The binder covered a patch of exposed aromatic and basic side chains, spread over strands, loops and a helical stretch of a cold-shock DNA-binding domain protein from the Terrabacteria group. All structures and outcomes described here came from model predictions, and none from experiment.

Target sequence: MGRQNGTIKWYNFNKGYGFITREDETEIFVSYRSIEGNGYADLREGQKVSFDVETGQKGLEAVRVRVLD

Starting antibody Fv: VH: QVQLVQSGSELKKPGASVKVSCKASGYTFTDYAINWVRQAPGQGLEWMGWILVDLGKPTYAQGFTGRFVFSLDTSVSTAYLQISSLKAEDTAVYYCARGAKLDSLDDSPEYNEIVWGQGTTVTVSS VL: DIQMTQSPSTLSASVGDRVTITCRASQSVGDELAWYQQKPGKAPKLLIYKASSLLSGVPSRFSGSGSGTEFTLTISSLQPDDFATYYCQQLLSSSHTFGQGTKLEIK

Predicted complex (target, then binder):
């Protein structure tokens, strides 16, 4: 799957995961392990991100997640 | 039995350094973050930041980005707080706390339990 | 940082009273709010996670409610063991801020 853009729907810092709303309005799981650089500290609702999609044990997951802007 | 055991009280002079340890047991150390919390005498709880154990990545709260360093030794399931250039205002009880389980969609109470160490008193006086 | 403001700062009450402690966030934290009890010389103890979920082993007289920016901790019938300081903590943002605390004292 190619690189996609989306928006953080919500992210729970205490639990280290959240969901991204994709451009097609579907949602995709994101783990803290998959966030690049220092982006973990900046994640919040409404933040724009780019990512790749992979299939994991929990279904589709966002990986190599990078904060935009 | 999940447990965090901290190192003993420290008496230091201004300008010295201190390293507080927090040894974890009874759970998978890398599945959680370790938080550091400060409580000055007679004051409330102040979140200093945390460290993601499996990544070794610290996050510092505002005001704790200079003289405070979080680190780990995963071979002995231990987290550390180091404070350099100690000031009298650093006099406090320092707690470590294990947060909720990371990457868990399971809402079971055990995965939401926040477990605290007993605290370490650091006293800085001339 | 999200500011957490507790009210009242101090509460005097008698055994058997119903007491309510309020926590307000400067911006929405959803349901990512924990309540702690702390007695002098001891580490804080988690009572409630996710605003309203009671941790196993915590007496049922404790309850939590609220979402977004306003949260309450209620003790339905105060017992002698409940005189302590109570803190809320938001866990949504990257800075897990505490409220300033509410000291619950015996009248």
């Amino acid at each position: 799957m190619g690189r996609q853009n989306g928006t953080i729907k919500w992210y729970n810092f205490n639990k280290g995961y959240g969901f991204i709303t994709r451009e097609d309005e579907t949602e995709i799981f994101v783990s803290y392990r998959s966030i690049e650089g220092n982006g973990y500290a900046d994640l919040r609702e409404g933040q724009k991100v780019s990512f790749d999609v992979e299939t994991g044990q929990k279904g589709l997951e966002a990986v190599r997640v990078r904060v935009l802007d | 039995q999940v447990q965090l055991v901290q190192s003993g009280s420290e008496l230091k002079k201004p300008g010295a350094s201190v390293k507080v340890s927090c040894k974890a047991s009874g759970y998978t150390f890398t599945d959680y973050a370790i938080n550091w919390v400060r409580q000055a005498p007679g004051q409330g709880l102040e979140w200093m930041g945390w460290i993601l154990v499996d990544l070794g990545k610290p996050t510092y709260a505002q005001g704790f980005t200079g003289r405070f360093v979080f680190s780990l030794d995963t071979s002995v399931s231990t987290a550390y707080l180091q404070i350099s250039s100690l000031k009298a205002e650093d006099t406090a009880v320092y707690y470590c706390a294990r947060g909720a389980k990371l990457d868990s969609l399971d809402d079971s109470p055990e995965y939401n339990e926040i477990v605290w160490g007993q605290g370490t008193t650091v006293t800085v006086s001339s | 940082d999200i500011q957490m403001t507790q009210s009242p700062s101090t509460l005097s009450a008698s055994v058997g009273d119903r007491v309510t402690i309020t926590c307000r966030a400067s911006q929405s934290v959803g349901d990512e709010l924990a309540w702690y009890q702390q007695k002098p010389g001891k580490a804080p103890k988690l009572l409630i996670y996710k605003a309203s979920s009671l941790l196993s082993g915590v007496p049922s007289r404790f309850s939590g409610s609220g979402s977004g920016t306003e949260f309450t901790l209620t003790i339905s019938s105060l017992q002698p063991d409940d005189f302590a300081t109570y803190y809320c903590q938001q866990l949504l943002s990257s800075s897990h801020t505490f409220g300033q605390g509410t000291k619950l004292e015996i009248k």

Binder residues carry the prefix H: (heavy chain) or L: (light chain), and target residues carry none. Numbering runs sequentially along each chain. Each variant was built on, and compared with, the best design so far, called the reference.

## Variant 1: L:His96

The first substitution was L:histidine 96 to phenylalanine, in CDR-L3, where the histidine lay against Phe13 and Asn14. The result was a predicted gain, and the variant became the reference. Phenylalanine kept the same neighbours, so the benefit probably came from removing polar atoms beside the target's aromatic ring.

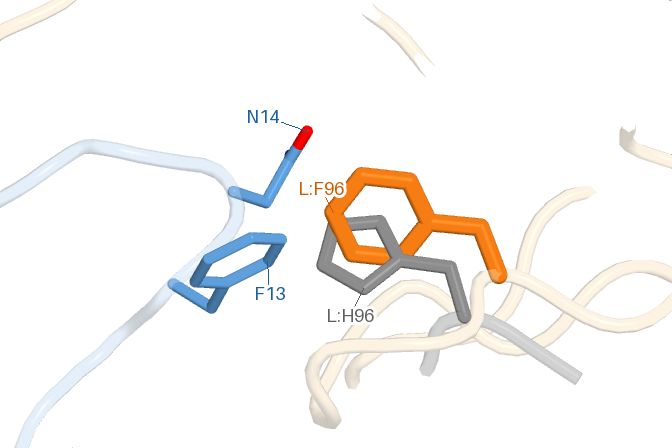
L:histidine 96 to phenylalanine beside Phe13 and Asn14, with the old side chain gray, the new one orange and target residues blue. Each close-up shows one of several predicted models, with close polar atoms joined by dashes; the text counts only contacts that most of the models share.

## Variant 2: H:Thr59

In CDR-H2, H:threonine 59 to valine replaced a residue that only grazed Phe13 and Tyr40. The prediction hardly moved, and the reference stood. Valine also brushed Ala41, but apparently remained too peripheral to matter.

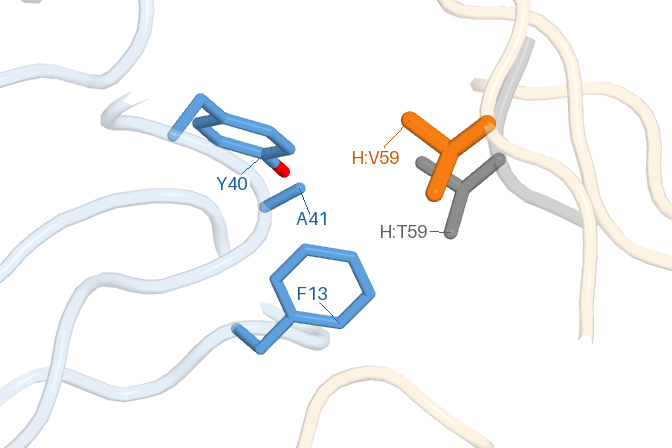
H:threonine 59 to valine, with Phe13, Tyr40 and Ala41.

## Variant 3: L:Phe96

L:phenylalanine 96 to tyrosine added a hydroxyl to the ring resting on Phe13 and Asn14. The modelled interface deteriorated, and phenylalanine stayed. Tyrosine kept the packing and hydrogen-bonded to the Asn14 backbone, which perhaps did not repay the cost of taking the hydroxyl out of water.

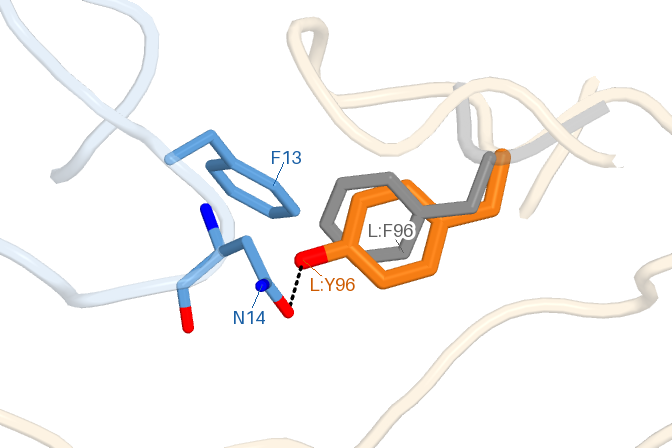
L:phenylalanine 96 to tyrosine, next to Phe13 and Asn14.

## Variant 4: H:Asp103

H:aspartate 103 to leucine altered a well-connected CDR-H3 residue. The aspartate formed a salt bridge with Arg33, hydrogen-bonded to Ser31, packed against Tyr32 and made a backbone hydrogen bond with Lys15. This variant was predicted to bind better and became the reference.

Leucine retained the backbone bond and settled against Tyr17, Ser31 and Tyr32. Elsewhere, H:Ser104 gained a hydrogen bond to Lys15, and L:Ser94 to the Ala41 backbone. A site flanked by tyrosines seemingly suited a hydrocarbon better than a charge, even a paired one.

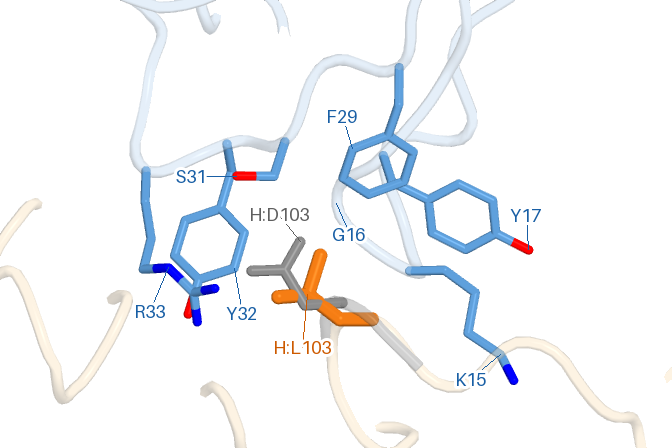
H:aspartate 103 to leucine, among Lys15, Tyr17, Ser31, Tyr32 and Arg33.

## Variant 5: L:Ser94

L:serine 94 to lysine lengthened a CDR-L3 residue that touched Phe13 and bonded to the Ala41 backbone. The predicted outcome was level, so serine remained. Lysine lay along Phe13 and Ala41 and formed a salt bridge with Asp42, while H:Lys57 lost its bond to the Gly37 backbone. These changes may have cancelled.

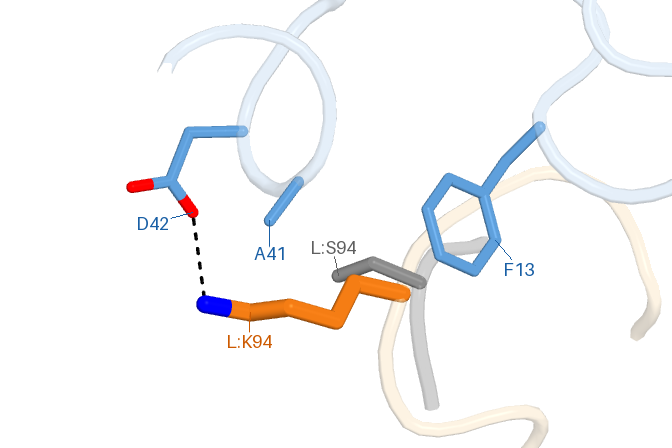
L:serine 94 to lysine, with Phe13, Ala41 and Asp42.

## Variant 6: H:Leu102 and H:Asp106

Two CDR-H3 substitutions came together: H:leucine 102 to serine and H:aspartate 106 to glycine. The leucine packed against Lys15 and Tyr32, whereas the aspartate scarcely reached Lys15. A large predicted loss followed, and the pair was discarded. No binding arrangement could be modelled with confidence. Lost packing or a more flexible loop could have been responsible, but the effects were not separated.

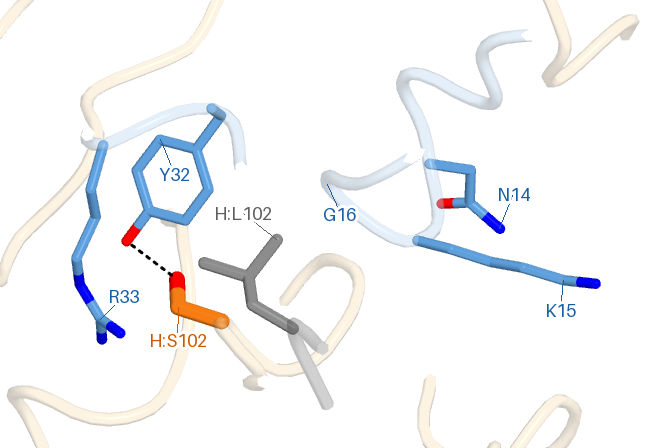
H:leucine 102 to serine, near Lys15, Tyr32 and Arg33.

## Variant 7: L:Ser94

L:serine 94 to tyrosine put a ring where serine met Phe13 and the Ala41 backbone. The modelled interface neither improved nor deteriorated, and the reference held. Tyrosine packed against both residues, and H:Trp47 and L:Leu92 gained contacts with Phe13. The added contact may only have offset serine's lost hydrogen bond.

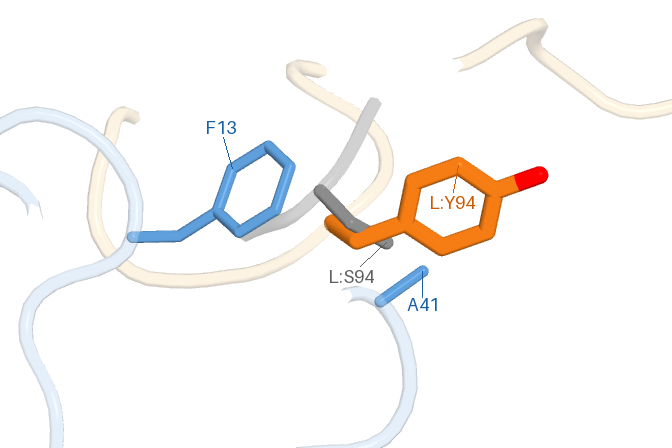
L:serine 94 to tyrosine, beside Phe13 and Ala41.

## Variant 8: H:Tyr111

H:tyrosine 111 to arginine changed a CDR-H3 residue in faint contact with Lys15. Predicted binding stayed much the same, and tyrosine was kept. Arginine found no stable partner on the target, consistent with a position outside the working interface.

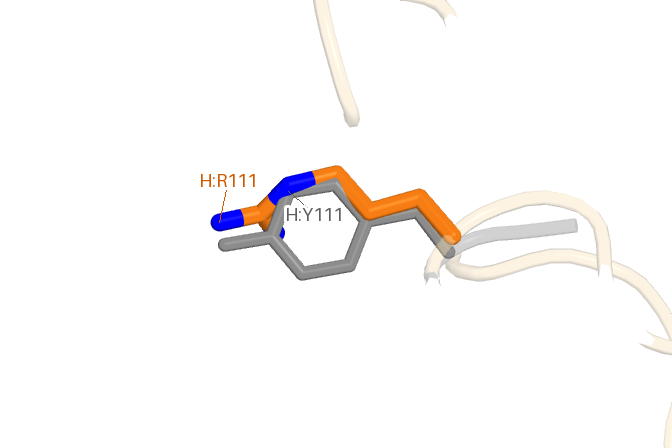
H:tyrosine 111 to arginine, with no target residue close enough to be drawn.

## Variant 9: L:Phe96

L:phenylalanine 96 to proline removed the aromatic ring from Phe13 and Asn14. There was no clear predicted change, and the reference was retained. Proline made no lasting target contact, so the ring's packing appeared dispensable. Avoiding a polar group here may have mattered more than filling the space.

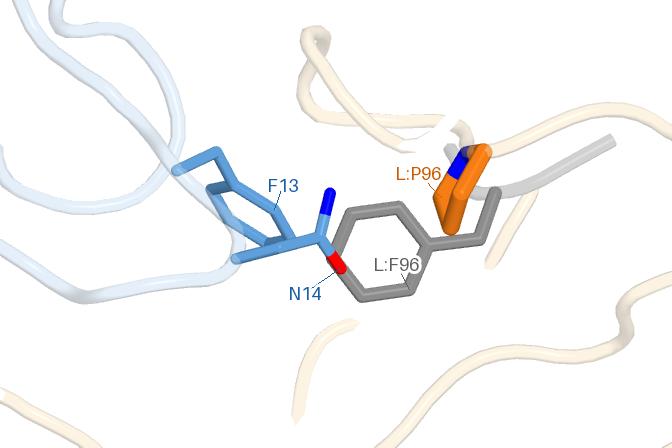
L:phenylalanine 96 to proline, with Phe13 and Asn14.

## Variant 10: H:Ser104

H:serine 104 to alanine deleted the CDR-H3 hydroxyl at a position that hydrogen-bonded to Lys15. The variant was predicted to bind about as well and was not adopted. Alanine merely skimmed Lys15 and Tyr17, but H:Asp107 formed a salt bridge with Lys15, possibly compensating.

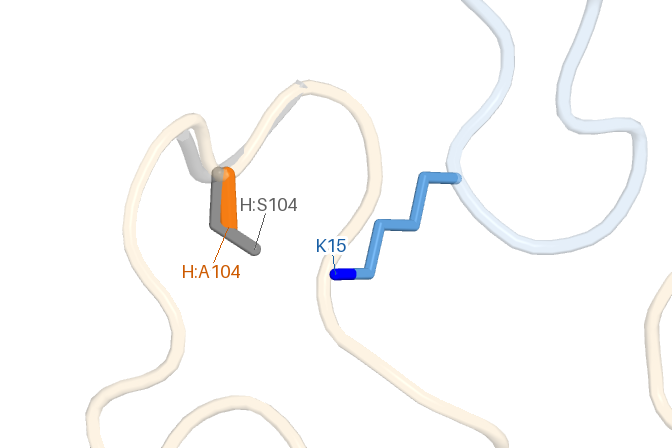
H:serine 104 to alanine, near Lys15.

## Variant 11: L:Phe96

L:phenylalanine 96 to tyrosine was tried again, now with H:Leu103 present, at the ring contacting Phe13 and Asn14. It brought a predicted loss and was set aside. Tyrosine hydrogen-bonded to Asn14, while L:Leu91 lost its packing there, again suggesting that a polar group fitted poorly.

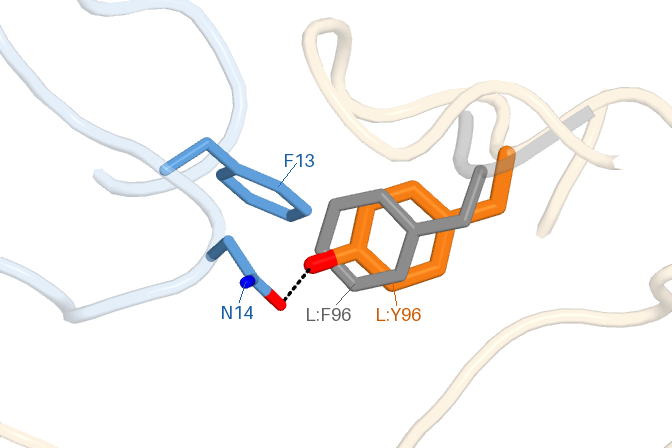
L:phenylalanine 96 to tyrosine, against Phe13 and Asn14.

## Variant 12: H:Leu105

H:leucine 105 to threonine shortened a CDR-H3 side chain lying on Tyr17. The prediction was essentially unchanged, and leucine stayed. Threonine still reached Tyr17, so this contact apparently tolerated a smaller, more polar residue.

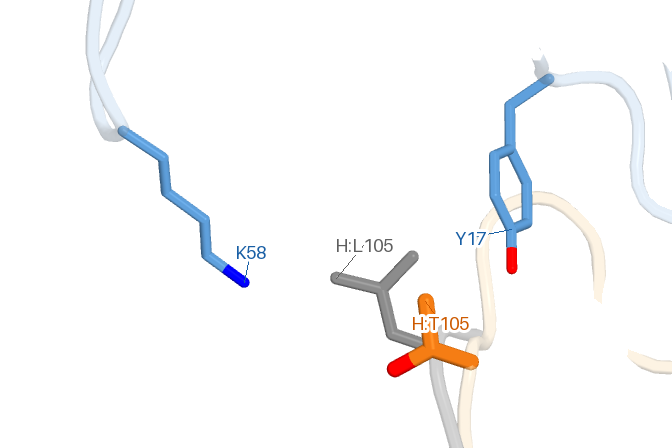
H:leucine 105 to threonine, with Tyr17 and Lys58.

## Variant 13: L:Ser94

L:serine 94 to leucine exchanged the serine's contact with Phe13 and bond to Ala41 for an aliphatic side chain. The modelled interface improved, making this the new reference.

Leucine packed against Phe13 and Ala41. L:Glu32 gained contacts with Asn12 and Asn14, and H:Lys57 moved from Gly37 to Tyr40, while H:Ala100 and H:Leu102 lost their packing on Lys15. Lysine and tyrosine had reached Phe13 and Ala41 without benefit, so leucine's compact, wholly nonpolar shape probably made the difference.

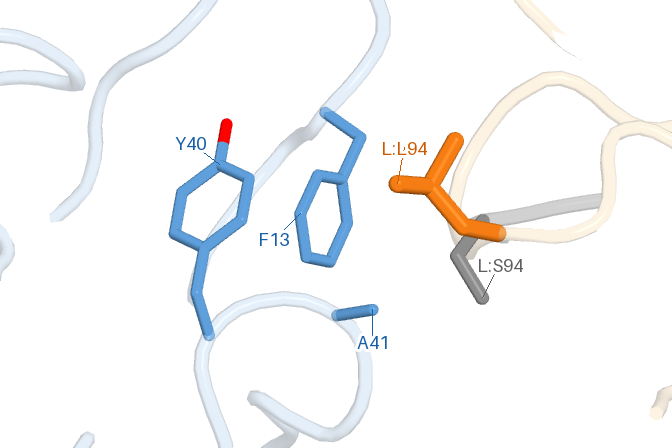
L:serine 94 to leucine, among Phe13, Tyr40 and Ala41.

## Variant 14: H:Ala100

H:alanine 100 to proline changed a CDR-H3 residue that lightly touched Asn14 and Lys15. The variant was predicted to bind worse and was dropped. Proline packed against Asn14 and H:Asp107 paired with Lys15, but L:Glu32 lost contacts with Asn12 and Asn14, and H:Asn112 its bond to Lys15. The rigid ring may have disturbed this polar network.

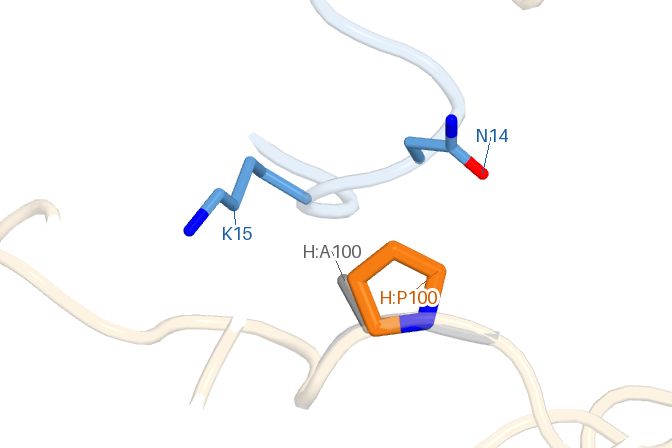
H:alanine 100 to proline, beside Asn14 and Lys15.

## Variant 15: H:Asn112

H:asparagine 112 to glutamine extended a CDR-H3 amide that hydrogen-bonded to Lys15. Neither a gain nor a loss was predicted, and the reference stood. Glutamine only brushed Asn14. Lys15 also lost H:Ser104 and lay near the like-charged L:Lys50, but gained a salt bridge with H:Asp107, plausibly an even trade.

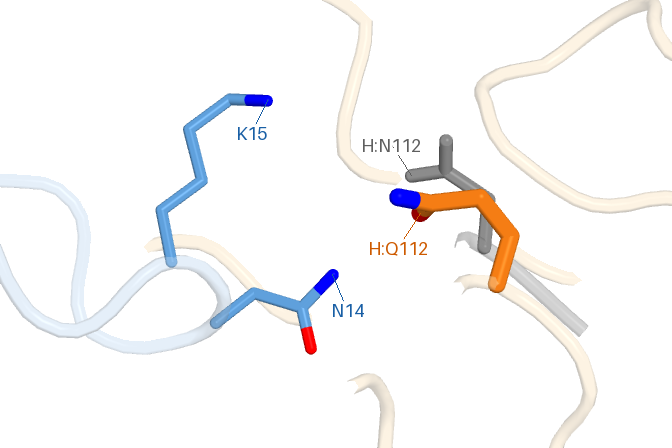
H:asparagine 112 to glutamine, with Asn14 and Lys15.

## Variant 16: H:Leu55 and H:Asp106

H:leucine 55 to glutamine, in CDR-H2, accompanied H:aspartate 106 to glycine. The leucine rested on Tyr32, and the aspartate had marginal contact with Lys15. The modelled interface deteriorated sharply, and neither substitution was kept.

Glutamine still touched Tyr32 and glycine grazed Lys58, but H:Leu103 came away from Ser31 and Tyr32, and H:Lys57 from Tyr40. Both large losses shared this glycine, hinting that it unsettled CDR-H3, although it was never tested alone.

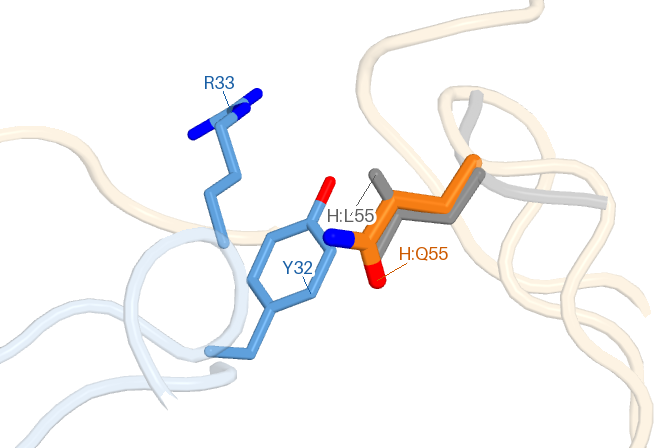
H:leucine 55 to glutamine, near Tyr32 and Arg33.

## Variant 17: L:Leu92

L:leucine 92 to valine trimmed a CDR-L3 residue that packed against Asn12 and shared a backbone hydrogen bond with Phe13. Predicted binding held steady, and leucine remained. Valine scarcely met Phe13, and L:Glu32 lost contacts with both asparagines. New packing of H:Leu102 on Lys15 and L:Leu94 on Tyr40 may have balanced this.

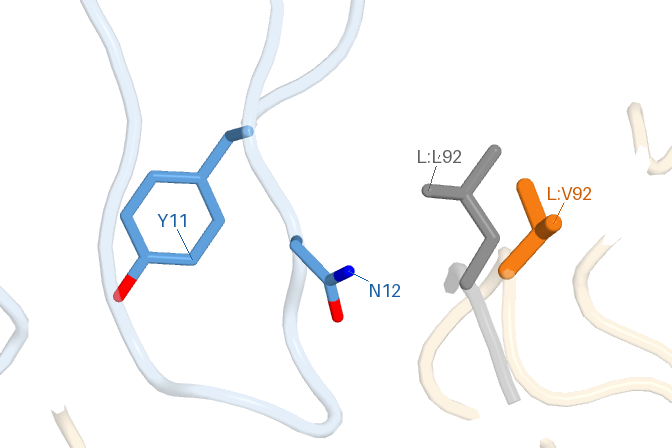
L:leucine 92 to valine, with Tyr11 and Asn12.

## Variant 18: H:Ser104 and H:Asn112

H:serine 104 to aspartate was combined with H:asparagine 112 to glutamine, replacing residues that each hydrogen-bonded to Lys15. The pair gave a predicted gain and became the reference.

Aspartate only skirted Tyr17, and glutamine had no persistent target contact. Elsewhere, H:Leu55 reached Arg33, H:Leu105 reached Phe29, and H:Asp107 paired with Lys15. Glutamine alone had been neutral, despite the same salt bridge, which pointed to the aspartate or the combination. Extra negative charge near a basic surface may have helped, but direct contacts did not explain the result.

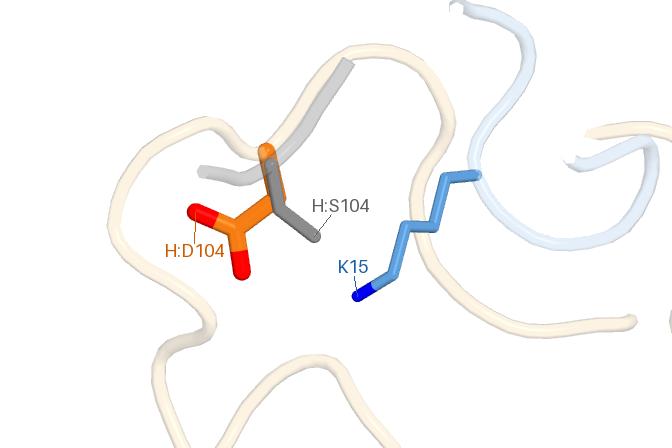
H:serine 104 to aspartate, near Lys15.

## What the predictions favored

Variant 18 was the best design overall, with a confidently modelled interface and a large predicted gain over the start. It carried H:Leu103, H:Asp104, H:Gln112, L:Leu94 and L:Phe96.

Final design: VH: QVQLVQSGSELKKPGASVKVSCKASGYTFTDYAINWVRQAPGQGLEWMGWILVDLGKPTYAQGFTGRFVFSLDTSVSTAYLQISSLKAEDTAVYYCARGAKLLDLDDSPEYQEIVWGQGTTVTVSS VL: DIQMTQSPSTLSASVGDRVTITCRASQSVGDELAWYQQKPGKAPKLLIYKASSLLSGVPSRFSGSGSGTEFTLTISSLQPDDFATYYCQQLLSLSFTFGQGTKLEIK

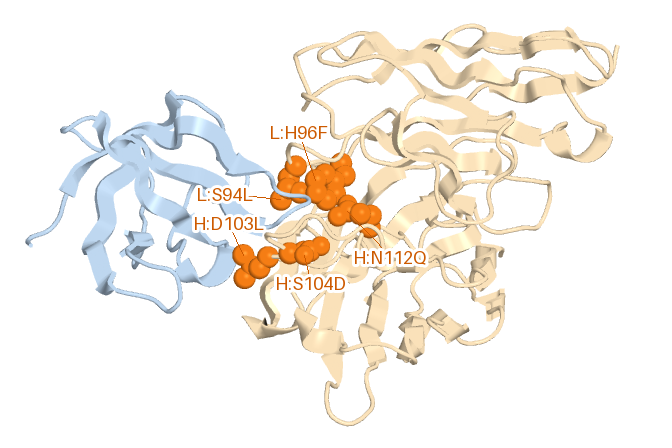
The whole final complex, with the target pale blue, the binder pale orange and side chains that differ from the start as orange spheres.

The predictions favored nonpolar cover for the target's exposed aromatic residues. Around Phe13, this meant H:Trp50, leucine at L:94 and a nonpolar residue at L:96, where phenylalanine and proline performed alike. Around Tyr17 and Tyr32, it meant leucine at H:103, supported by those at H:52, H:55, H:102 and H:105, the last of which tolerated threonine.

Polar partners lay beside this packing: H:Asp54 for Arg33, H:Asp107 for Lys15, and L:Glu32 for Asn12 and Asn14. Aspartate at H:104 was favored in combination with glutamine at H:112.

The predictions argued against histidine or tyrosine at L:96, proline at H:100, and glycine at H:106 combined with a polar replacement for H:Leu55 or H:Leu102. An added hydrogen bond or salt bridge was no guarantee of a predicted gain, and each single substitution that brought one had replaced a polar side chain with a hydrocarbon beside an aromatic ring of the target.